# Minibinder variants against a flavin reductase family protein

The target is a flavin reductase family protein from Actinomycetes, possibly a single domain of it. The site is a patch of strands and loops, with a little helix, where charged and hydrophobic side chains lie close together.

Target sequence: MPTAGGVERAHTPEHLRAVLGHYPSGVTVVTATNNGVPTGFACQSFHALSLDPPLAVLLVGKGSTSWPNIKAADFFAVNVLSETQGELCRAFAKSGADKFAGVQWTSSRLGAPILQNISAWFECQVAAEHDGGDHLIVVARILDLGESDDIAPLIFHRGLFRTISATA

Starting binder, 74 residues in two helices: GPTGAEKRQLIADIKRLKRWLGILFRIKPFVKEMIASSGNKETKALLKAGLKRTKIRKQDTRRKIRELKRELAQ

Backbone model:
């Protein structure tokens, strides 16, 4: 039987986050244009879901102030960040700031900002949302996509930004 | 009437909304092409809903531009 301390640690948000963080991920910035104004937020919780139909999953905190604006735009982009974009990620993770100040981007054919120097992008529309505790499970239909050759991704592991090593 | 700083903001907002209106106008042919090439019923339904909302957004954007132009002229 586990000790009371061990069980208690497994149930705290801090302990859960620490242990869950061993699973490495890429990092994305989700972007949209609402009334001609670009908006976006950093999103670590992106994953492929289906090839046919082409679907992805985003996990969005229920307290997100950015997600309502993204959803309201109908079409949004998921920008897979490159290894040099850790500071850009931190800027998009902050609330209340002009996140696009000094940021280079172009408009997709459906009006979503595609950030410069990213590894890949997906142009999306919300297909469904489901309850996931303190998060929404957002099923996104992938409508268009692109990539940049030879641009290595930004990695998030145990709360730190990392890069891919050729000798790993 | 509006101050000098307020006039500059109104002009910037009108320019931004006019550019946005141009994007909204161009979305329709792209979405129609996606509908025509899609073999998936649910994807077509989502795209068609997007076209309907685009029409509403175009109307709203035109209204906002008229409102700002009226304010600028005061």
């Amino acid at each position: 039987m586990p000790t009371a301390g061990g069980v208690e640690r497994a149930h705290t948000p801090e302990h859960l986050r620490a242990v869950l963080g061993h699973y490495p991920s890429g990092v994305t910035v989700v972007t949209a244009t609402n009334n001609g104004v670009p908006t976006g937020f950093a999103c670590q919780s992106f994953h492929a879901l289906s090839l046919d139909p082409p679907l992805a999953v985003l996990l969005v905190g229920k307290g997100s102030t950015s997600w309502p604006n993204i959803k309201a735009a109908d079409f949004f982009a998921v920008n897979v960040l490159s290894e040099t974009q850790g500071e850009l990620c931190r800027a998009f993770a902050k609330s209340g700031a002009d996140k696009f100040a000094g940021v280079q981007w172009t408009s997709s054919r459906l009006g979503a900002p595609i950030l410069q120097n990213i590894s890949a992008w997906f142009e999306c529309q919300v297909a469904a949302e489901h309850d996931g505790g303190d998060h929404l499970i957002v099923v996104a239909r992938i409508l268009d996509l692109g990539e940049s050759d030879d641009i290595a991704p930004l990695i998030f592991h145990r709360g730190l930004f990392r890069t891919i090593s050729a000798t790993a | 009437g509006p101050t000098g700083a307020e006039k500059r903001q109104l002009i910037a907002d009108i320019k931004r909304l006019k550019r946005w209106l141009g994007i909204l106008f161009r979305i329709k042919p792209f979405v129609k092409e996606m509908i025509a090439s899609s073999g998936n019923k649910e994807t077509k339904a989502l795209l068609k809903a997007g076209l309907k909302r685009t029409k509403i957004r175009k109307q709203d954007t035109r209204r906002k531009i008229r409102e700002l132009k009226r304010e600028l002229a005061q």

Binder helix 1 lies against target residues Thr33, Asn35, Gly36 and Val37 and reaches the loop carrying Arg109 and Leu110. Helix 2 crosses target residues Gln125, Ala127, Arg141 and Leu143 and continues to the area around Asp74.

Every binding outcome here is computed from a predicted structure, and neither has been measured. Each variant is made from the parent, meaning the best design up to that point.

Variant 1. Ile27Arg raises predicted affinity sharply. The isoleucine, on binder helix 1, only rests against target Leu110. Arginine forms a salt bridge with target Asp74, lies against Phe75 and hydrogen bonds to the Leu110 backbone. Its long chain and charged tip appear to suit a spot where an acid sits beside an aromatic ring. Binder Val31 also meets target Phe75, while binder Met34 and Arg57 lose their packing against target Leu110 and Ala73, respectively. This variant becomes the parent.

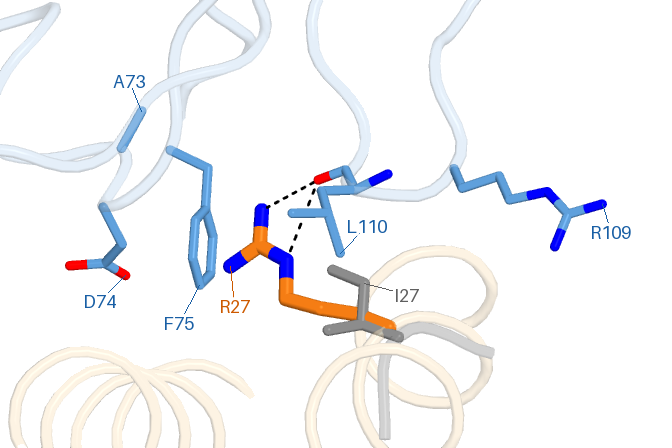
Ile27Arg near target Asp74, Phe75 and Leu110, with the old side chain in gray, the new one in orange and target residues in blue. The close-ups each come from a single predicted structure, whose polar contacts are dashed; the discussion ignores those that don't recur across predictions.

Variant 2. Leu68Asn leaves predicted affinity about level. Neither side chain makes a lasting contact with the target from this position near the end of helix 2. Binder Arg27 and Met34 settle against target Leu110 with no evident benefit, and the parent is kept.

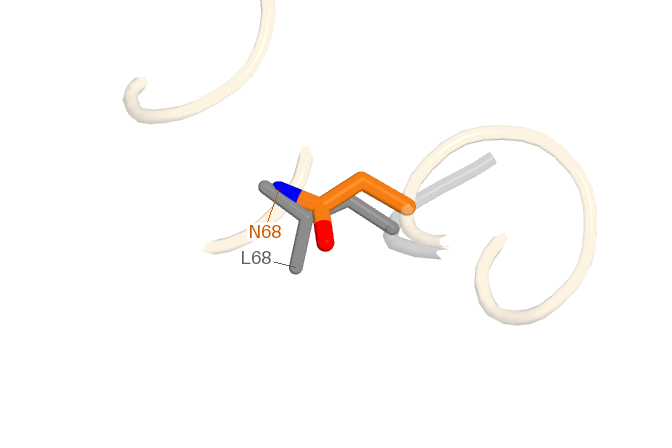
Leu68Asn, with no target residue near enough to be drawn.

Variant 3. With Arg27Lys, predicted affinity falls steeply. The binder can no longer be placed reliably on the target, so the lysine's contacts are unknown. Lysine keeps the positive charge but is shorter and lacks the flat guanidinium group, which may be what lets arginine engage target Asp74 and the Leu110 backbone at once. Arg27 stays.

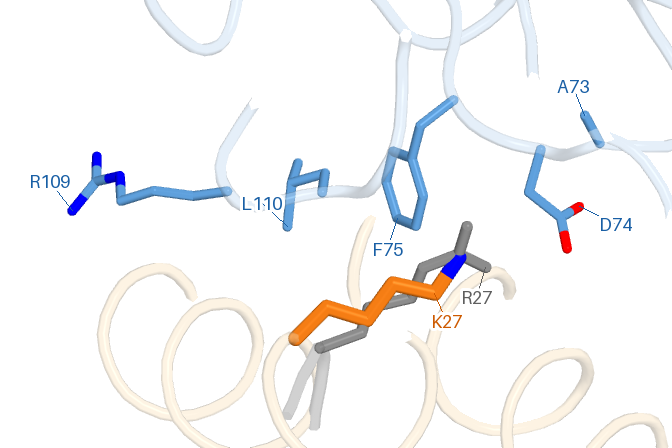
Arg27Lys beside target Asp74, Phe75 and Leu110.

Variant 4. Arg16Thr is computed to be roughly neutral. On helix 1, the arginine hydrogen bonds to the backbone of target Asn35 and lies over Gly36 and Val37, whereas threonine reaches only Gly36. The lost contacts seem to be worth little. The parent is unchanged.

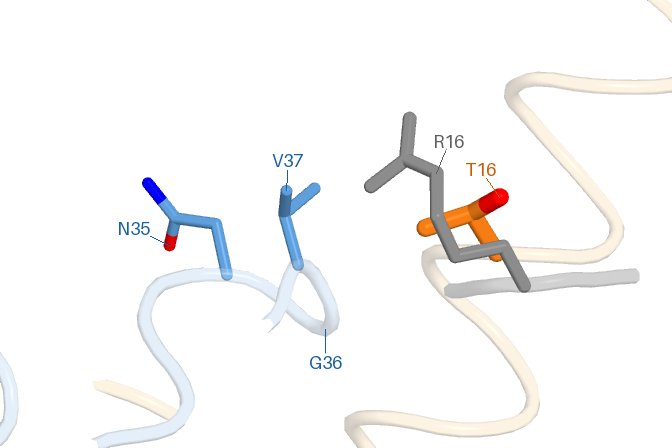
Arg16Thr beside target Asn35, Gly36 and Val37.

Variant 5. Arg53Asn makes little difference to predicted affinity. This helix 2 position trades a salt bridge with target Asp74 for a hydrogen bond and stays packed against it, while binder Leu46 gains contact with target Arg141. A neutral donor apparently serves about as well as a charge here. The edit is not carried forward.

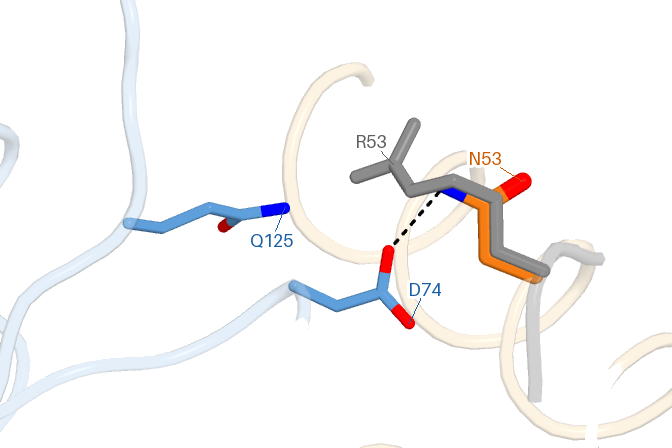
Arg53Asn with target Asp74 and Gln125.

Variant 6. Trp20Leu + Glu42Gln + Arg53Lys + Arg57His is computed to be strongly unfavorable. In the parent, binder Trp20 covers target Thr33, Asn35 and Gly36, binder Glu42 pairs with target Arg141, and both arginines pair with target Asp74. The variant yields no dependable model of the complex. Disturbing so much of the interface is a plausible cause, but no single edit can be blamed, and none is kept.

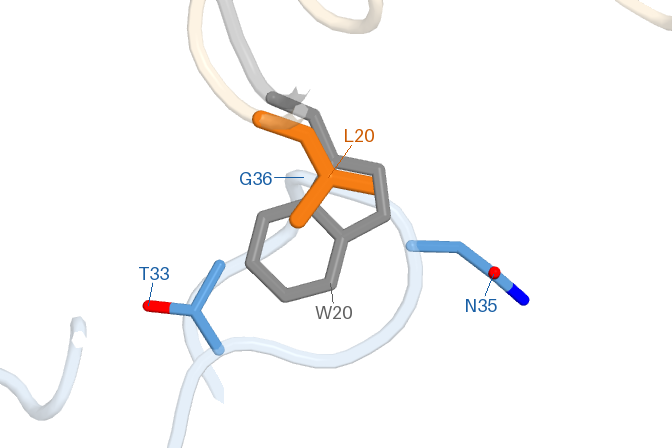
Trp20Leu near target Thr33, Asn35 and Gly36.

Variant 7. Arg27Asn brings a large fall in predicted affinity, and the binder's position becomes uncertain. Asparagine can donate hydrogen bonds, but it is uncharged and probably too short to link target Asp74 and Leu110 as arginine does. The parent stands.

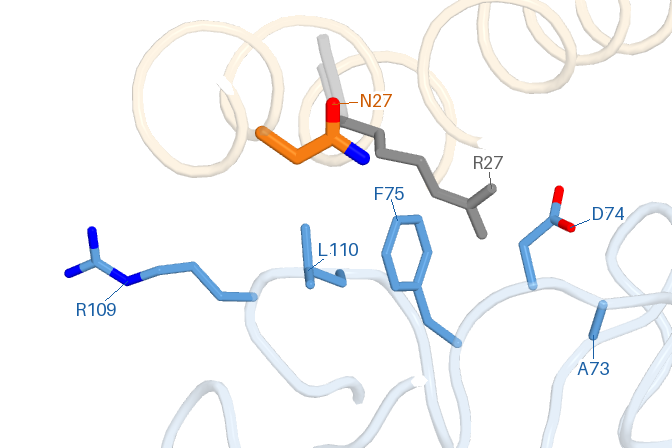
Arg27Asn with target Asp74, Phe75 and Leu110.

Variant 8. For Arg27Thr, predicted affinity drops far below the parent's. Threonine rests against target Leu110, much as the starting isoleucine does. The salt bridge and backbone hydrogen bond disappear, and neither this residue nor binder Val31 stays against target Phe75. Packing on Leu110 alone looks like a poor substitute, and the edit is dropped.

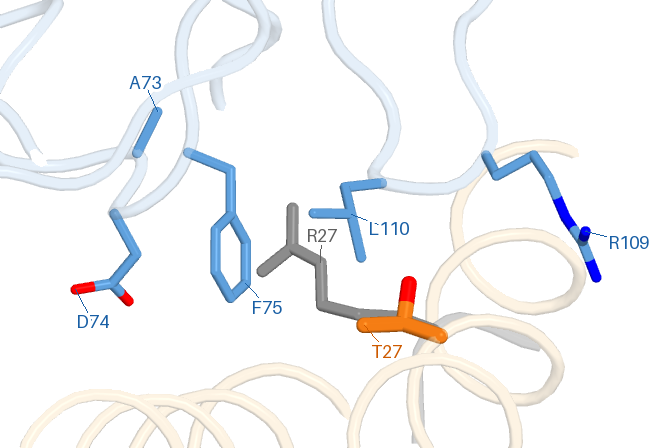
Arg27Thr near target Asp74, Phe75 and Leu110.

Variant 9. Arg53Ile lowers predicted affinity. Isoleucine still touches target Asp74 but offers the carboxylate no polar partner, and binder Val31 loses contact with target Phe75. Since asparagine is tolerated, the likely need at this position is a hydrogen bond donor, charged or not. Arg53 is retained.

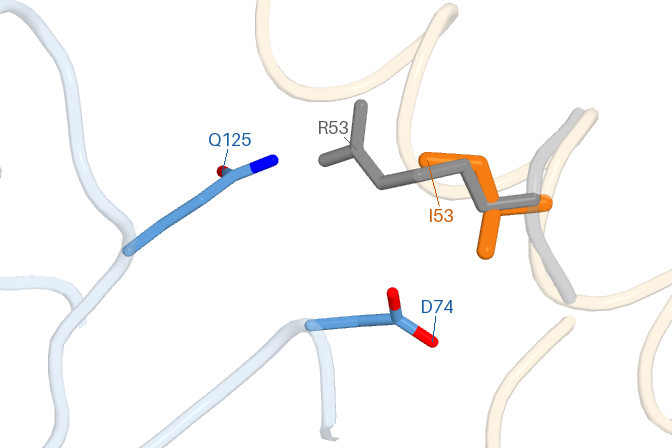
Arg53Ile beside target Asp74 and Gln125.

Variant 10. With Trp20Phe + Arg27Thr + Met34Leu + Arg57Lys, predicted affinity falls sharply. No trustworthy bound arrangement emerges. The edits replace two binder arginines that pair with target Asp74, the ring over target Gly36 and a methionine that only grazes target Leu110 and Leu143. Arg27Thr is very costly alone and could account for the result. The parent remains.

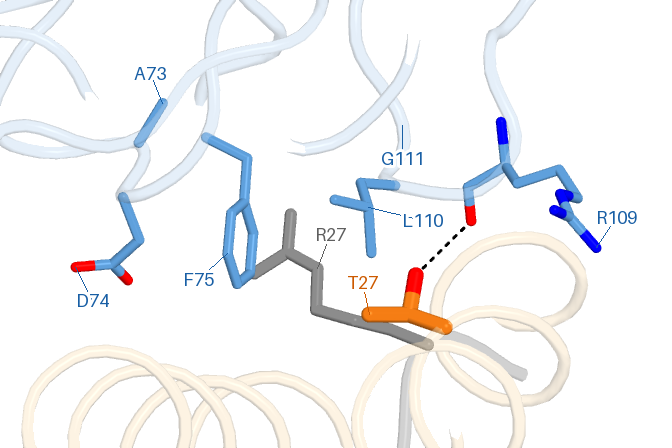
Arg27Thr among target Asp74, Phe75, Leu110 and Gly111.

Variant 11. Trp20Phe is computed to be unfavorable. Phenylalanine meets the same target residues as tryptophan: Thr33, Asn35 and Gly36. Elsewhere, binder Val31 leaves target Phe75, while binder Arg27 and Leu46 gain packing against target Leu110 and Arg141, respectively. These shifts do not clearly explain the loss, though the larger indole may cover the loop more fully. Trp20 stays.

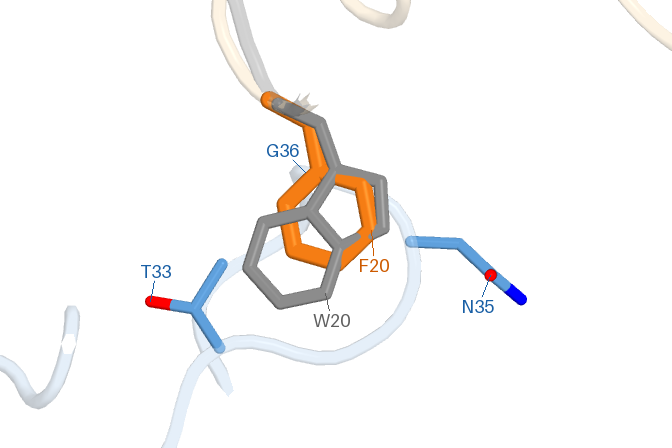
Trp20Phe with target Thr33, Asn35 and Gly36.

Variant 12. Leu17Phe has no clear effect on predicted affinity. On helix 1, the leucine only brushes target Asn35, and phenylalanine makes fuller contact with it. Binder Leu46 also gains contact with target Arg141. More hydrophobic surface against a polar loop residue probably offers little, and the edit is not kept.

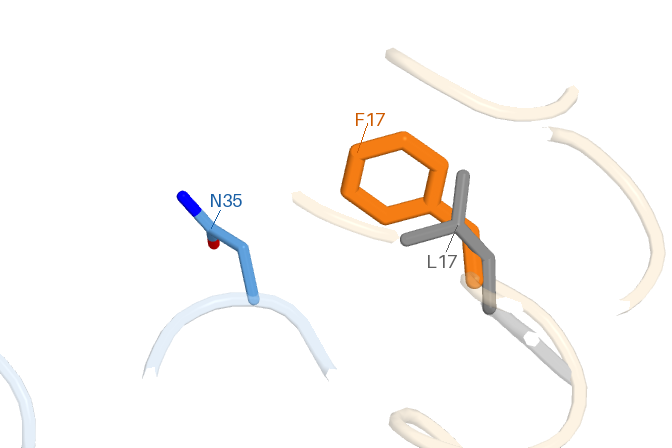
Leu17Phe next to target Asn35.

Variant 13. Arg27Met + Asn40Met + Glu42Trp + Arg57Asn causes a large drop in predicted affinity. The complex cannot be modelled with confidence. Binder Asn40, in the connecting loop, has only marginal contacts in the parent, but Arg27 and Arg57 form salt bridges with target Asp74, and Glu42 forms one with target Arg141. Losing these charges is a likely cause, although the effects cannot be separated. The parent is unchanged.

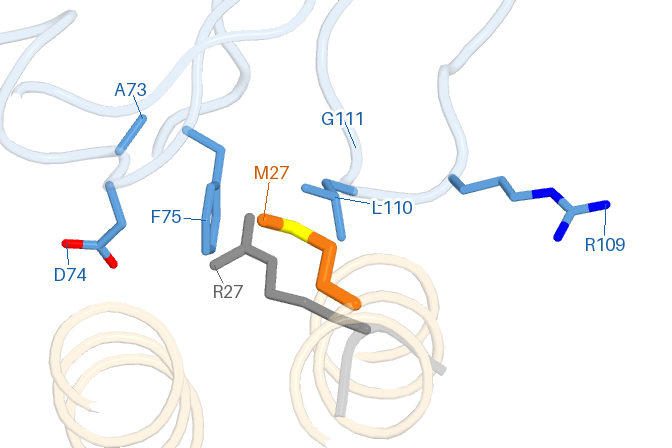
Arg27Met, with the variant laid onto the parent's pose, near target Asp74, Phe75 and Leu110.

Variant 14. With Pro29Ala, predicted affinity rises. Neither residue has a stable contact with the target, but binder Arg27 and Met34 now press against target Leu110. Proline interrupts helical hydrogen bonding and alanine favors it, so a more regular helix 1 may present its side chains better. This variant becomes the parent, although the salt bridge from Arg27 to target Asp74 is no longer a steady contact in its model.

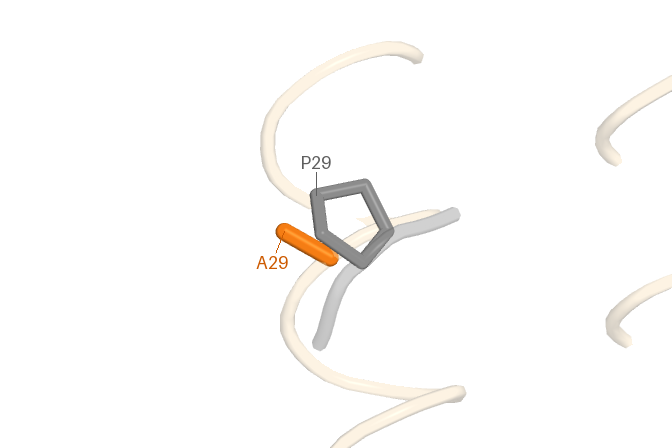
Pro29Ala, with no target residue close enough to be shown.

Variant 15. Phe30Tyr + Glu33Asp + Asn40Ile + Gly50Tyr is computed to be highly unfavorable. The ring at binder position 30 keeps target Leu110 but exchanges Arg109 for Leu143, and positions 33 and 40 lose their faint contacts. On helix 2, Tyr50 lies against target Asp74 and Gln125 and hydrogen bonds to the Val126 backbone. Helix 1 gains contacts with target Ala73, Arg109 and Gly111. However, binder Leu46 loses its backbone hydrogen bond to target Gln125, and binder Met34 and Leu47 come away from target Leu110 and Leu143. The bulky Tyr50 may displace helix 2, but it is not tested alone. None of the edits is kept.

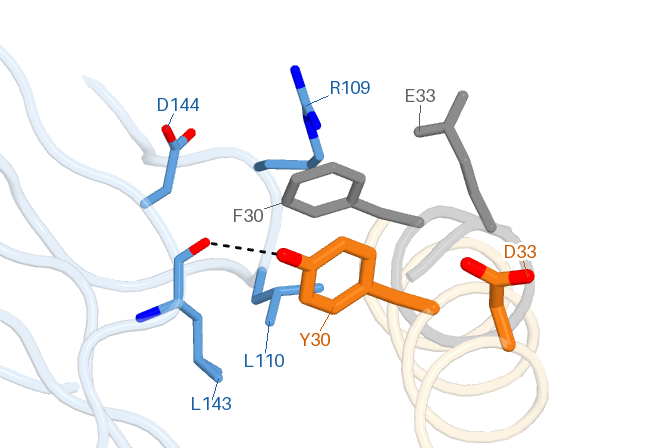
Phe30Tyr + Glu33Asp near target Arg109, Leu110, Leu143 and Asp144.

Variant 16. Under Lys7Arg + Trp20Tyr + Arg27Thr + Gly50Ala, predicted affinity falls a long way. Binder position 7 stays off the interface, and Tyr20 keeps the tryptophan's partners. Binder Ala50 gains target Asp74 and Phe75, and binder Leu47 also reaches Phe75. Thr27 still touches target Phe75 and Leu110 but lacks the hydrogen bond to the Leu110 backbone. Given variant 8, Arg27Thr is the likeliest cause. The parent stands.

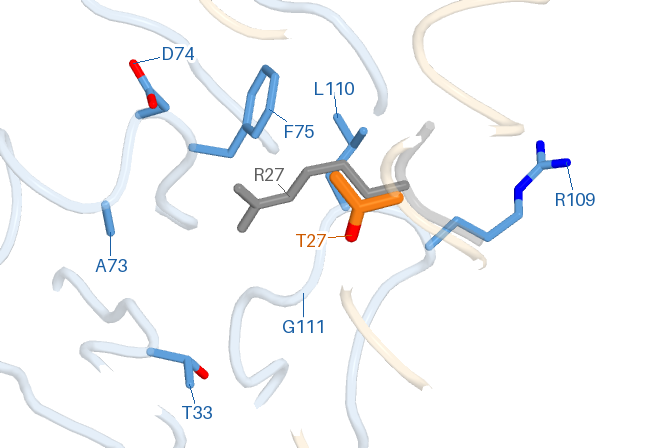
Arg27Thr with target Thr33, Asp74, Phe75 and Leu110.

Variant 17. Arg27Ile greatly lowers predicted affinity. Isoleucine preserves packing against target Phe75 and Leu110, but its side chain cannot hydrogen bond to the Leu110 backbone. Binder Arg53 stops packing against target Asp74, and binder Arg57 loses its salt bridge there while gaining contact with target Ala73. Arginine at position 27 may therefore also help to seat helix 2, and it is retained.

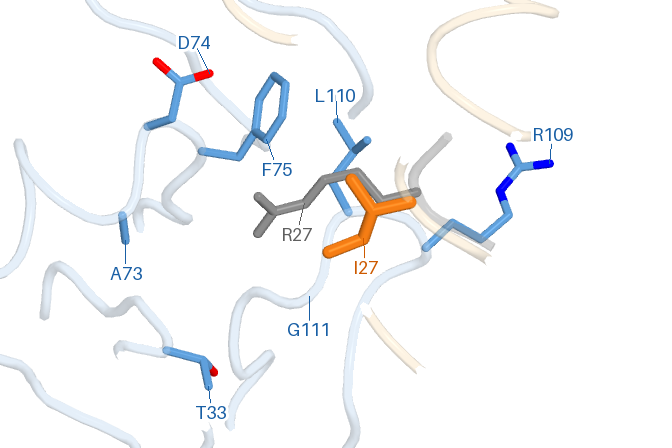
Arg27Ile with target Thr33, Asp74, Phe75 and Leu110.

Variant 18. Ile23Gln + Met34Leu + Gln59Lys + Lys64Met is computed to be favorable. On helix 1, Gln23 only grazes target Ser107, where isoleucine grazes Gly111 too, and position 34 trades packing against target Leu110 for a light touch on Leu143. On helix 2, position 59 stays clear of the target and Met64 just reaches target Asn35. These slight contacts do not explain the gain. It may be indirect, since binder Arg27 recovers its salt bridge with target Asp74 and binder Phe30 reaches target Asp144. No one edit can be credited, and all four are carried forward.

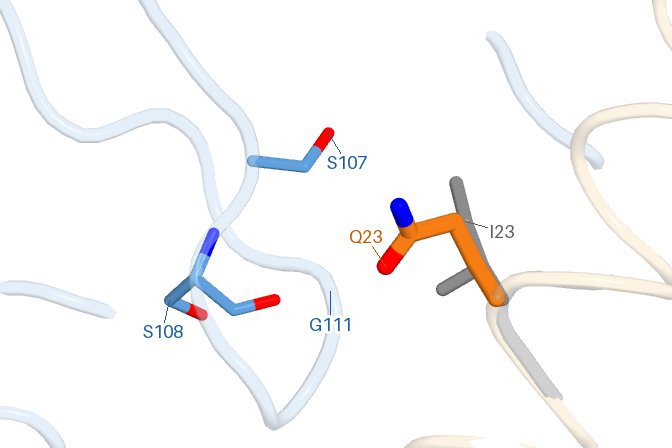
Ile23Gln near target Ser107, Ser108 and Gly111.

## The resulting design

Variant 18 is the best design overall and differs from the start by Ile23Gln + Ile27Arg + Pro29Ala + Met34Leu + Gln59Lys + Lys64Met. Its predicted affinity is far above that of the starting binder, and its interface is modelled with confidence.

Final sequence: GPTGAEKRQLIADIKRLKRWLGQLFRRKAFVKELIASSGNKETKALLKAGLKRTKIRKKDTRRMIRELKRELAQ

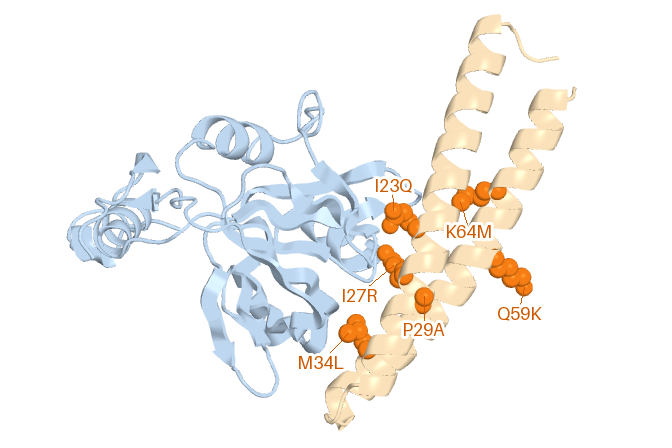
The whole final complex, with the target in pale blue, the binder in pale orange and side chains that differ from the start as orange spheres.

## What this target wants from a binder

Above all, the predictions favor arginine at binder position 27, where one side chain can pair with target Asp74, lie against Phe75 and Leu110, and hydrogen bond to the Leu110 backbone. Lysine, asparagine, threonine and isoleucine each fare far worse, so charge, polarity or packing alone seems insufficient.

They also favor polar partners for target Asp74 on helix 2. Binder position 53 accepts arginine or asparagine, and the best design keeps Arg57, which is never edited alone. On helix 1, tryptophan is preferred to phenylalanine at position 20 and alanine to proline at position 29, while positions 16 and 17 tolerate the edits tried.

The rest of the modelled interface is largely hydrophobic on the binder side. Binder Phe30 sits by target Leu110, Val31 by target Phe75, Leu46 by target Ala127 and Leu47 by target Leu143, with binder Thr43 adding a hydrogen bond to target Arg141. The individual worth of these residues is untested.

The predictions argue against replacing Arg27, putting a nonpolar side chain at position 53 or leaving proline within helix 1. Less certainly, they also disfavor altering several salt bridges together or adding bulk at the expense of the contacts of Leu46 and Leu47.